# A nanobody against a Bacillus zinc ribbon protein

The surface this nanobody covers is made mostly of loops: a stretch near the target's N-terminus, a patch of tyrosines, and a segment rich in asparagine and histidine. It belongs to a zinc ribbon domain-containing protein from the Bacillus cereus group.

Target sequence: MQEDISLRLSSCMKCGNDDFSDIATHCKKCGTYLYNPCADSDNLCHHVNPPDAYYCELCGSETFLLLESAEQAQMDPADFVAMQLSGV

Starting nanobody: EVQLVESGGGLVQPGGSLRLSCAASGRFFRIQSMGWYRQAPGKGRELVAGIGVALGSTGYADSVKGRFTISRDNAKNTLYLQMNSLRPEDTAVYYCAFEDIYVEGGRHYAVIYWGQGTLVTVSS

Co-folded model of the target and the binder:
């Protein structure tokens, strides 16, 4: 069964590059993976989540998108999410 | 027509060992992860061990850490679960799963392929 949505990020989560071939899996500028896997601390869940998910839809752990975004903003992940929701 | 076929299950005494295999056939686009799940009678399916391609790392449920080892061969078409020091609570049907990411019409999709399962019974 297919997921109905595109799972690849539209831009690199680390450097912002958005120039990708159809088959790209890694950013050609910085090597960062272009998908959003679960960042489960036990490395048990490796599910690839939708490109806008901050929390894994299978286990509830943080995603790499959340961790990278929060790190770049110099915030704890929970504070980053709270900021995003308030800025709607 | 991807098929995953588990083997290696059976009846074993507590403290024994089994090695499960998952043979994959058909065409994958880009495998992103592989894992072993189990389902005991009357319970939900639970993730037991996982291996991620992008991170190159493995992980285990707390209940099996130190006893089970997930691995794959260099051809990446066979996934293994070495189960040591087996306990009655490990009794379950074990399933392998591969998550593949493919491109269609400029979009990226995930498909999770499941095996049919192999029964492991741990009983004296």
């Amino acid at each position: 069964m297919q997921e109905d949505i595109s799972l690849r990020l539209s831009s690199c989560m680390k450097c912002g590059n958005d120039d990708f071939s159809d088959i790209a899996t890694h950013c050609k500028k910085c090597g960062t993976y272009l998908y959003n896997p679960c960042a489960d601390s036990d490395n048990l869940c490796h599910h690839v989540n939708p490109p806008d998910a901050y929390y894994c839809e299978l286990c509830g752990s943080e995603t790499f998108l959340l961790l990278e975004s929060a790190e770049q903003a110099q915030m704890d992940p929970a504070d980053f999410v709270a900021m995003q929701l308030s800025g709607v | 027509e991807v098929q995953l076929v588990e083997s290696g299950g059976g009846l074993v005494q507590p403290g024994g060992s089994l090695r499960l295999s998952c043979a994959a056939s058909g065409r994958f686009f880009r495998i992103q992860s592989m894992g072993w799940y189990r389902q005991a009678p009357g319970k939900g399916r639970e993730l037991v061990a996982g291996i991620g391609v992008a991170l190159g790392s493995t992980g285990y449920a707390d209940s099996v850490k130190g006893r089970f080892t997930i691995s794959r061969d260099n051809a990446k078409n066979t996934l293994y679960l070495q189960m040591n020091s087996l306990r009655p609570e490990d009794t379950a049907v074990y399933y392998c799963a591969f998550e593949d990411i493919y491109v269609e019409g400029g979009r990226h999709y995930a498909v999770i392929y499941w095996g049919q399962g192999t029964l492991v019974t741990v009983s004296s």

All structures here are generated by a model, and all effects on binding are predicted from them, not measured. Residues are numbered sequentially along each chain, without an antibody numbering scheme. Each variant edits the nanobody and is compared with the parent, the best design so far.

## CDR2 and the target's Asn43–His46 loop

What does Ser57Asn do in CDR2? Predicted affinity falls. The serine only grazes the target's Asn43 and His46, and the variant cannot be placed reliably, so contacts offer no explanation.

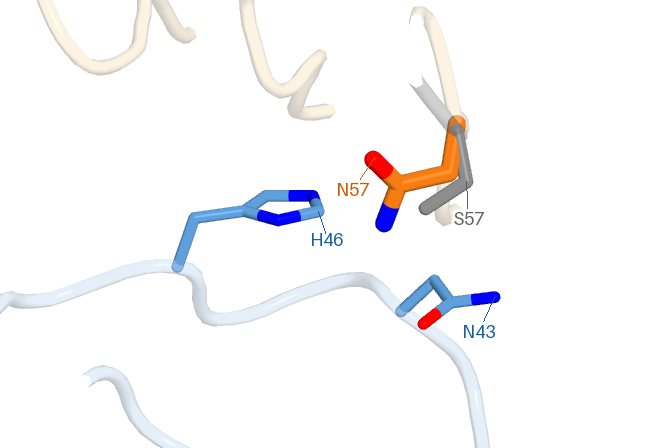
Ser57Asn overlaid on the parent's pose near Asn43 and His46, with the old side chain gray, the new one orange and target residues blue, as in all close-ups. Throughout, dashed lines are the polar contacts of just the one model drawn; some don't hold up in repeat predictions, and the text doesn't count them.

How does Gly50Asn + Thr58Asn fare? It underperforms in silico. Both original residues brush the target's Asn43, and Gly50 also lies near Leu44 and His46. The added amides might crowd this loop, but the variant's placement is uncertain.

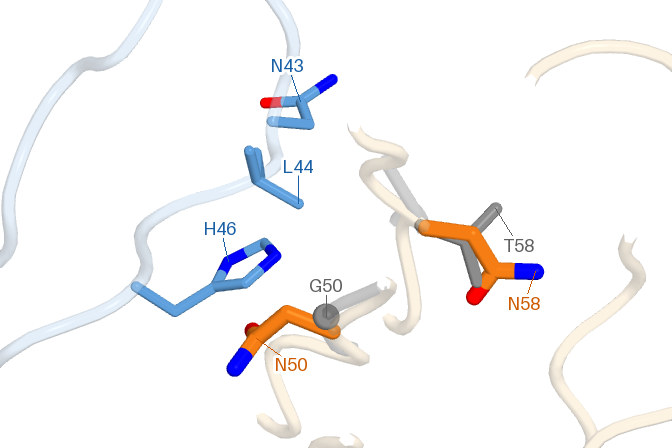
Gly50Asn + Thr58Asn overlaid on the parent's pose, with target Asn43, Leu44 and His46.

## CDR2 and CDR3 together

What follows from Ala54Pro + Ala110Leu? Predicted affinity rises, and this variant becomes the parent. Proline keeps alanine's contact with the target's Tyr33, while Leu110 rests against Leu7, which Ala110 hardly reached. The pose shifts, and the binder's Glu99 gains a hydrogen bond to His47. A stiffer CDR2 and better hydrophobic packing could both contribute.

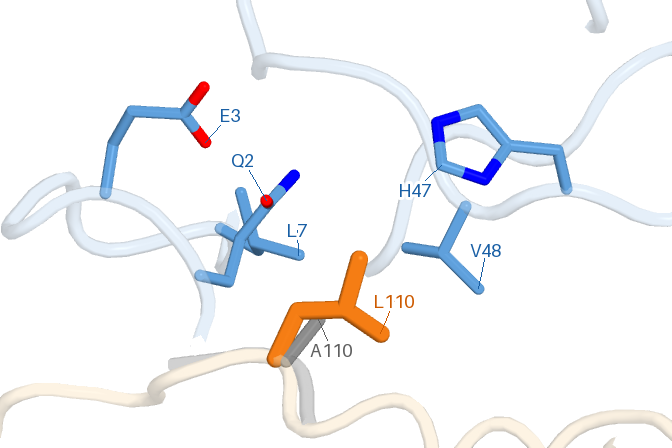
Ala110Leu with target residues including Leu7, His47 and Val48.

And Thr58Ser + Ile101Met? The pair is predicted to bind far more weakly, with no dependable pose. In the parent, Thr58 is peripheral, while Ile101 sits against the target's Tyr35 and Val48. Flexible methionine may fill that spot less well than branched isoleucine, though neither edit is tested alone.

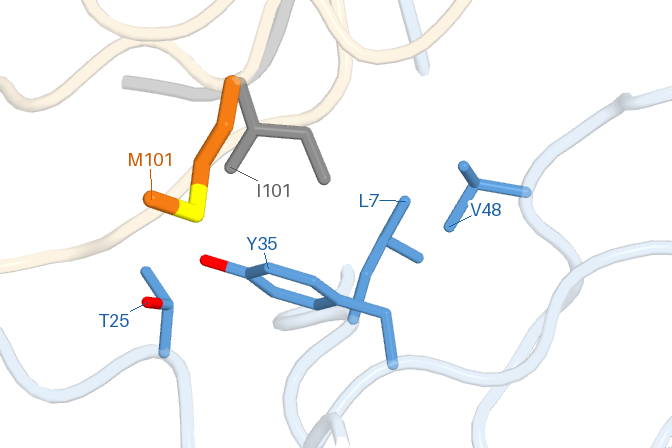
Ile101Met overlaid on the parent's pose, with target Leu7, Thr25, Tyr35 and Val48.

## Around the target's Asn43 and His46

What happens with Ser33Val + Ser57Asn? Predicted affinity falls sharply. In this parent, Ser33 of CDR1 leans on the target's His46 and Ser57 on Asn43. Both replacements are bulkier, but the model finds no convincing arrangement to show whether that matters.

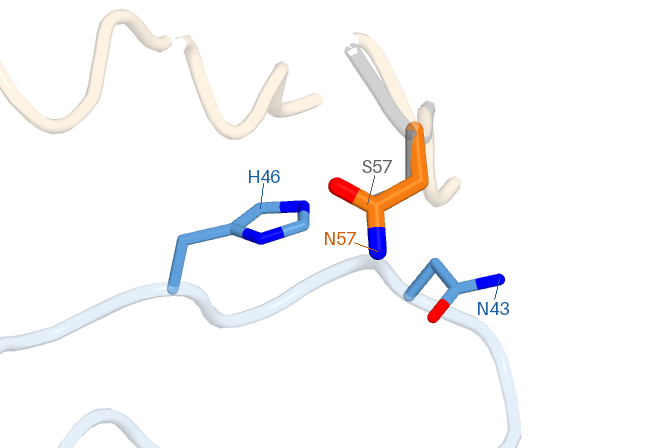
Ser57Asn overlaid on the parent's pose, with target Asn43 and His46.

How does the complex respond to Gly52Ala + Gly59Asn? The edits are predicted to destabilize it greatly, and its geometry becomes uncertain. Both glycines use their backbones to hydrogen-bond with the target, Gly52 to His46 and Gly59 to the backbone of Asn43. Such close approaches may leave little room for side chains.

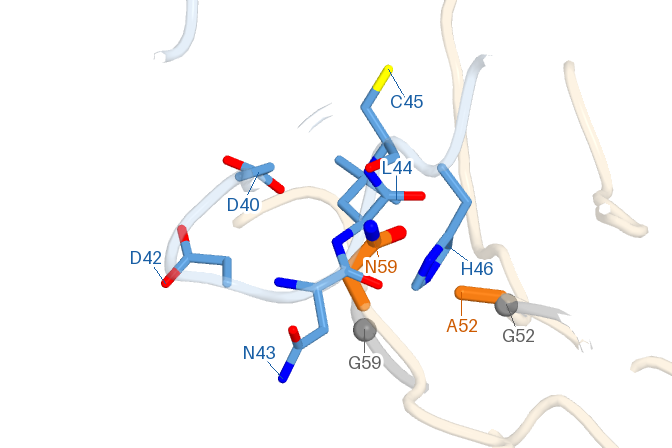
Gly52Ala + Gly59Asn overlaid on the parent's pose, with target Asp40 and Asp42 through His46.

What about Gly59Leu alone? It underperforms badly in silico, again without a trustworthy pose. One edit here is thus enough to do harm, which suggests that the backbone pairing with the target's Asn43 depends on glycine's small size or flexibility.

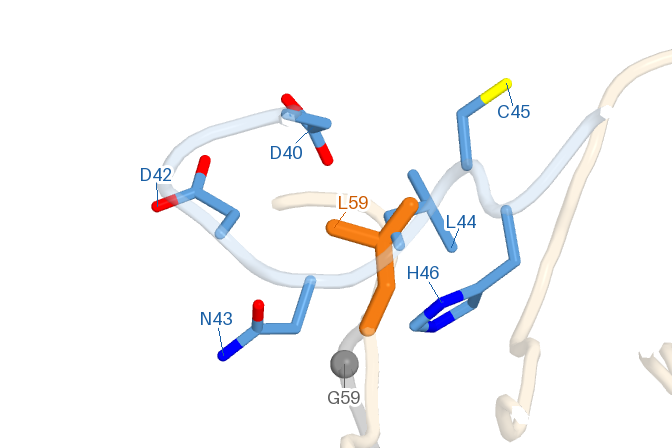
Gly59Leu overlaid on the parent's pose, with target Asp40 and Asp42 through His46.

## Along CDR2 and into CDR1

What does Leu55Phe bring? The variant is predicted to bind more tightly and becomes the parent. Leu55, which met the target's Phe64 in the starting design, has no persistent contact since the pose shifted. Phenylalanine reaches both Tyr33 and Phe64, probably because its broad, flat ring suits these aromatic neighbors.

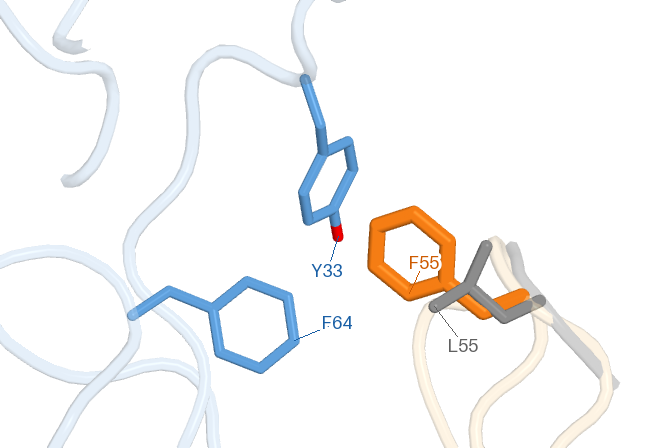
Leu55Phe with target Tyr33 and Phe64.

How does Ser57Asn behave on this parent? Predicted affinity is essentially unchanged, and the serine stays. Asparagine keeps the contact with the target's Asn43, adds a hydrogen bond to it, and makes a backbone hydrogen bond with His46. So it can fit, but the new bonds may only replace bonds to water.

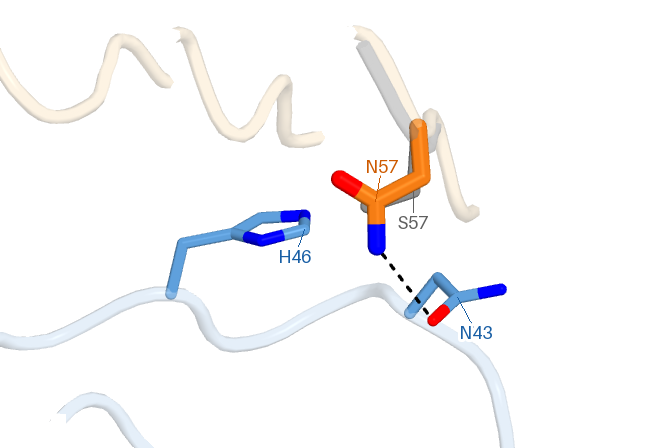
Ser57Asn with target Asn43 and His46.

Where does Gln32Ile + Thr58Pro lead? Predicted affinity drops steeply. Ile32 still touches the target's Val48 but loses glutamine's hydrogen bond and packing with Tyr33. Pro58 stays marginal, yet nearby Phe55 leaves Phe64, and Ser57 trades packing against Asn43 for a backbone hydrogen bond. The missing amide, a distorted CDR2 or both could be responsible.

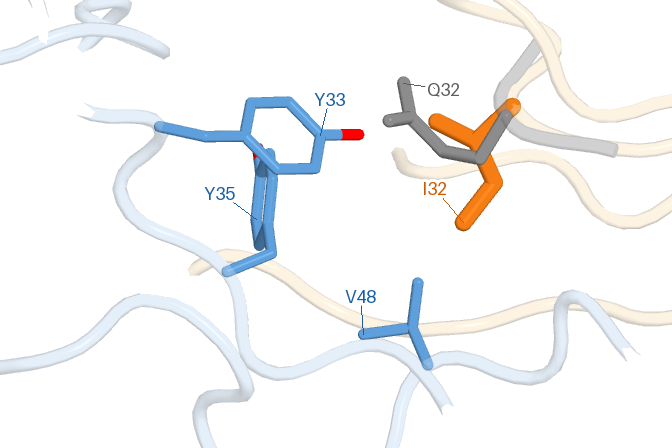
Gln32Ile with target Tyr33, Tyr35 and Val48.

## CDR3 and CDR2 at the target's Asp4, Asp22 and aromatics

What is the effect of Phe55Val + Tyr109His? It is predicted to weaken binding greatly. Valine holds neither of the target's rings, Tyr33 and Phe64, and His109 only skims Asp4, where tyrosine rested. The pose moves, and Pro54 loses Tyr33. Both smaller side chains seem to give up useful surface.

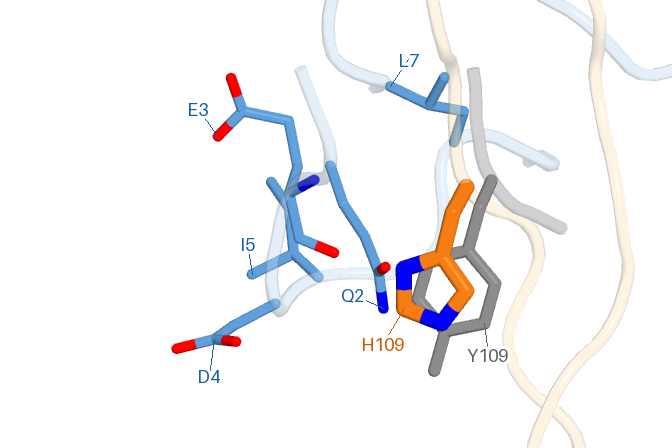
Tyr109His with target Gln2 through Ile5 and Leu7.

How about Gly52Gln + Gly106Tyr? This variant falls far behind in silico and has no reliable pose. In the parent, Gly52 bonds to the target's His46, while Gly106 lies loosely by Arg8 and Asp22. A large side chain could disturb either loop.

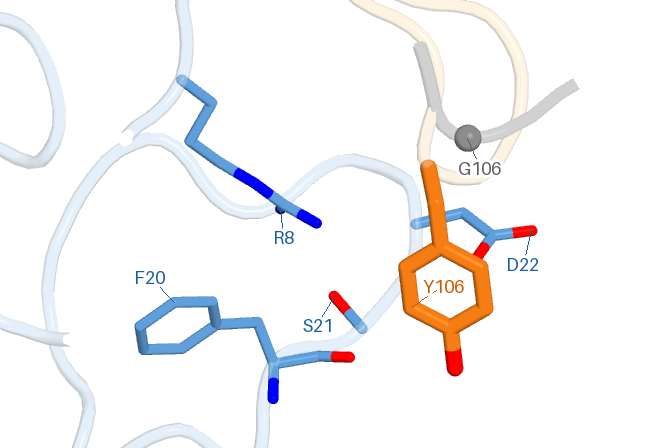
Gly106Tyr overlaid on the parent's pose, with target Arg8, Phe20, Ser21 and Asp22.

What comes of Gly106Ser + Arg107Tyr? Predicted affinity falls a long way, and the binding mode is unresolved. The parent's Arg107 lies against the target's Ser6, and its charge may suit this acidic region. Alternatively, CDR3 may need the flexibility of Gly106; the pair cannot separate these ideas.

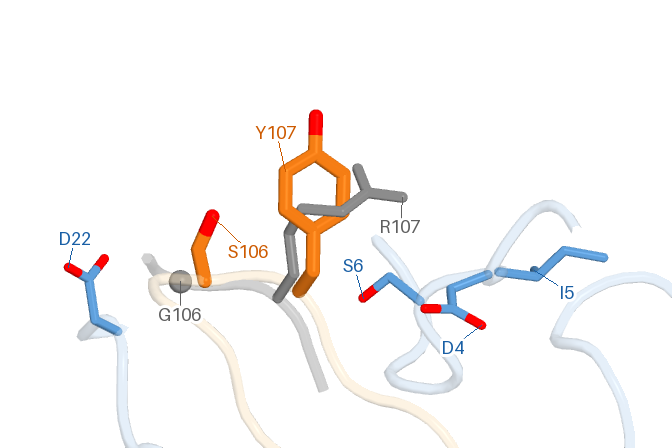
Gly106Ser + Arg107Tyr overlaid on the parent's pose, with target Asp4, Ile5, Ser6 and Asp22.

How does Gly56Asp + Val103Ile compare? It outperforms the parent in silico and takes its place. Val103 only brushed the target's Asp22, whereas the longer isoleucine finds a hydrophobic partner in Ile23. Asp56, like the glycine, makes no lasting contact, but CDR2 resettles: Val53 gains Tyr33 and a backbone hydrogen bond to His46, Pro54 gains Pro37, and Phe55 gives up Tyr33. The credit cannot be divided between the edits.

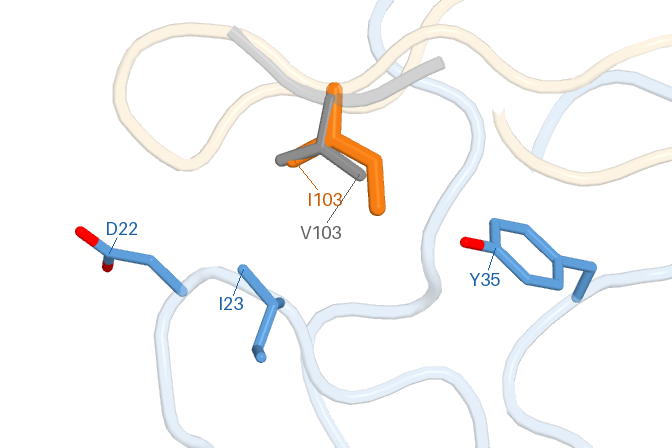
Val103Ile with target Asp22, Ile23 and Tyr35.

## Beside the target's His46

What does Ile51Val + Phe55Leu change? The variant is predicted to bind much more weakly. Position 51 remains at the fringe of the target's His46, but Leu55 loses Phe64, and the contacts just gained by Val53 and Pro54 vanish. This fits the earlier advantage of phenylalanine, though Val51 may share the blame.

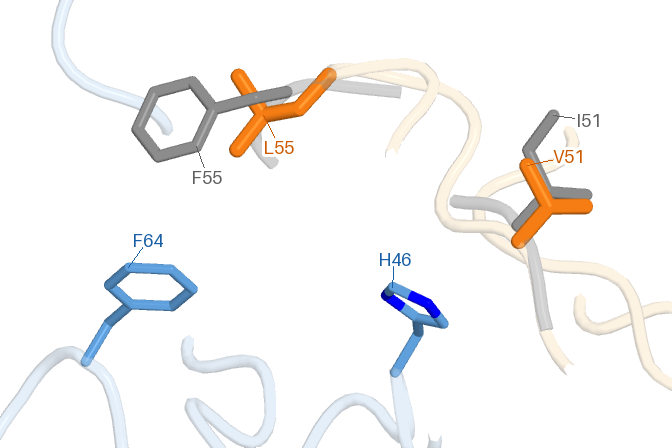
Ile51Val + Phe55Leu with target His46 and Phe64.

What does Gly52Asn do by itself? It is predicted to destabilize the complex severely. Asn52 keeps the backbone bond to the target's His46 and presses against that residue, while Ile51, Phe55 and Ser57 pick up contacts. However, Val53 loses Tyr33 and His46, and Pro54 loses Pro37. As the alanine and glutamine variants also hint, a side chain here probably disturbs how CDR2 sits.

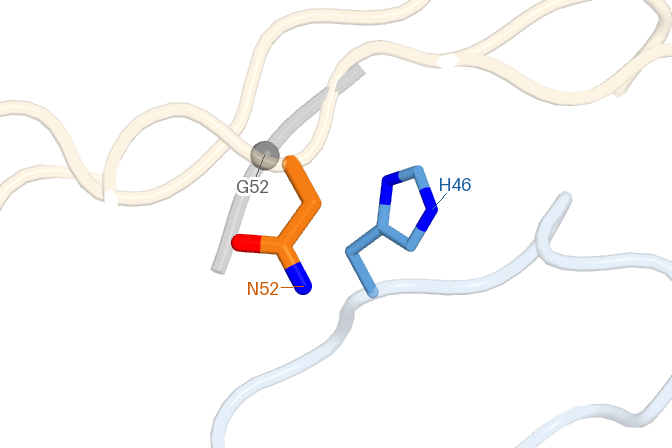
Gly52Asn with target His46.

And Ser33Val + Ser57Asn on this parent? Predicted affinity falls, so the parent stands. Asn57 reproduces serine's contacts, and Val33 sits more snugly against the target's His46. Yet Gly52 and Val53 lose their backbone bonds to that histidine, and Pro54 leaves Pro37. Valine may be intruding, although it is never tested alone.

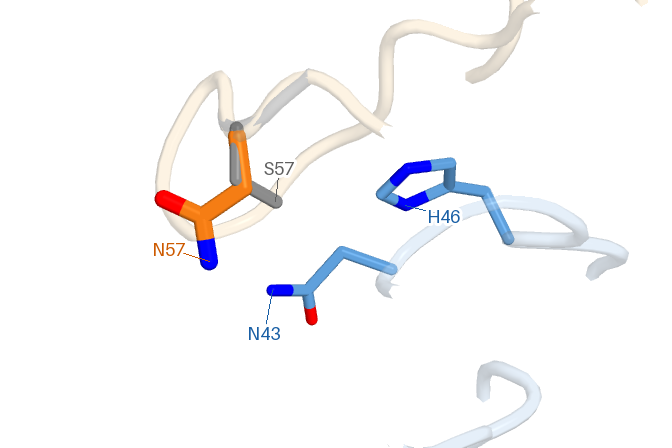
Ser57Asn with target Asn43 and His46.

## What this target wants

The best design carries Ala54Pro + Leu55Phe + Gly56Asp + Val103Ile + Ala110Leu. It has a confidently modelled interface and is predicted to bind far more tightly than the starting nanobody.

Final nanobody: EVQLVESGGGLVQPGGSLRLSCAASGRFFRIQSMGWYRQAPGKGRELVAGIGVPFDSTGYADSVKGRFTISRDNAKNTLYLQMNSLRPEDTAVYYCAFEDIYIEGGRHYLVIYWGQGTLVTVSS

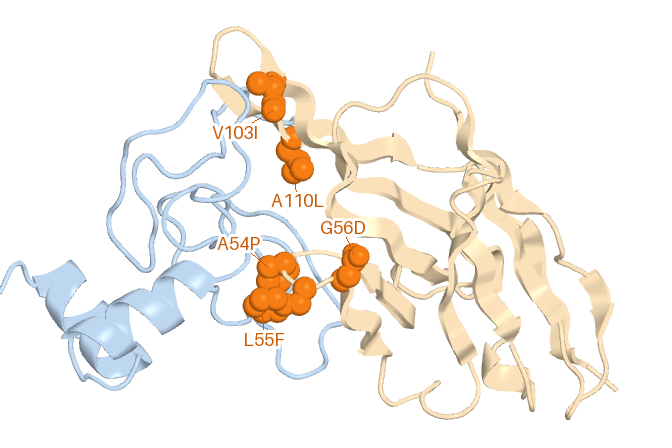
The final complex, with the target pale blue, the binder pale orange and side chains that differ from the start as orange spheres.

Along the target's Asn43–His46 loop, the predictions favor close backbone contact, with glycine at binder positions 52 and 59 and serine sufficient at 33 and 57. At the target's Tyr33, Pro37 and Phe64, they favor the nonpolar run of Val53, Pro54 and aromatic Phe55, with Gln32 supplying a hydrogen bond to Tyr33.

In CDR3, the favored design sets branched hydrophobic side chains against the target: Ile101 on Tyr35, Ile103 on Ile23 and Leu110 on Leu7. Glu99 bonds to His47, and Tyr109 covers Asp4 and Ile5. His108, with hydrogen bonds to Ser6, Leu7, Arg8, Asp22 and Tyr35, appears central, as may be the salt bridge from framework Lys65 to Asp42, though neither is tested by an edit.

The predictions argue against side chains at 52 or 59 and smaller aliphatic residues at 55. Changes at 58 and 106 also fare poorly, but only paired edits test them. Extra contacts around His46 bring no predicted benefit when they cost CDR2 its existing hold.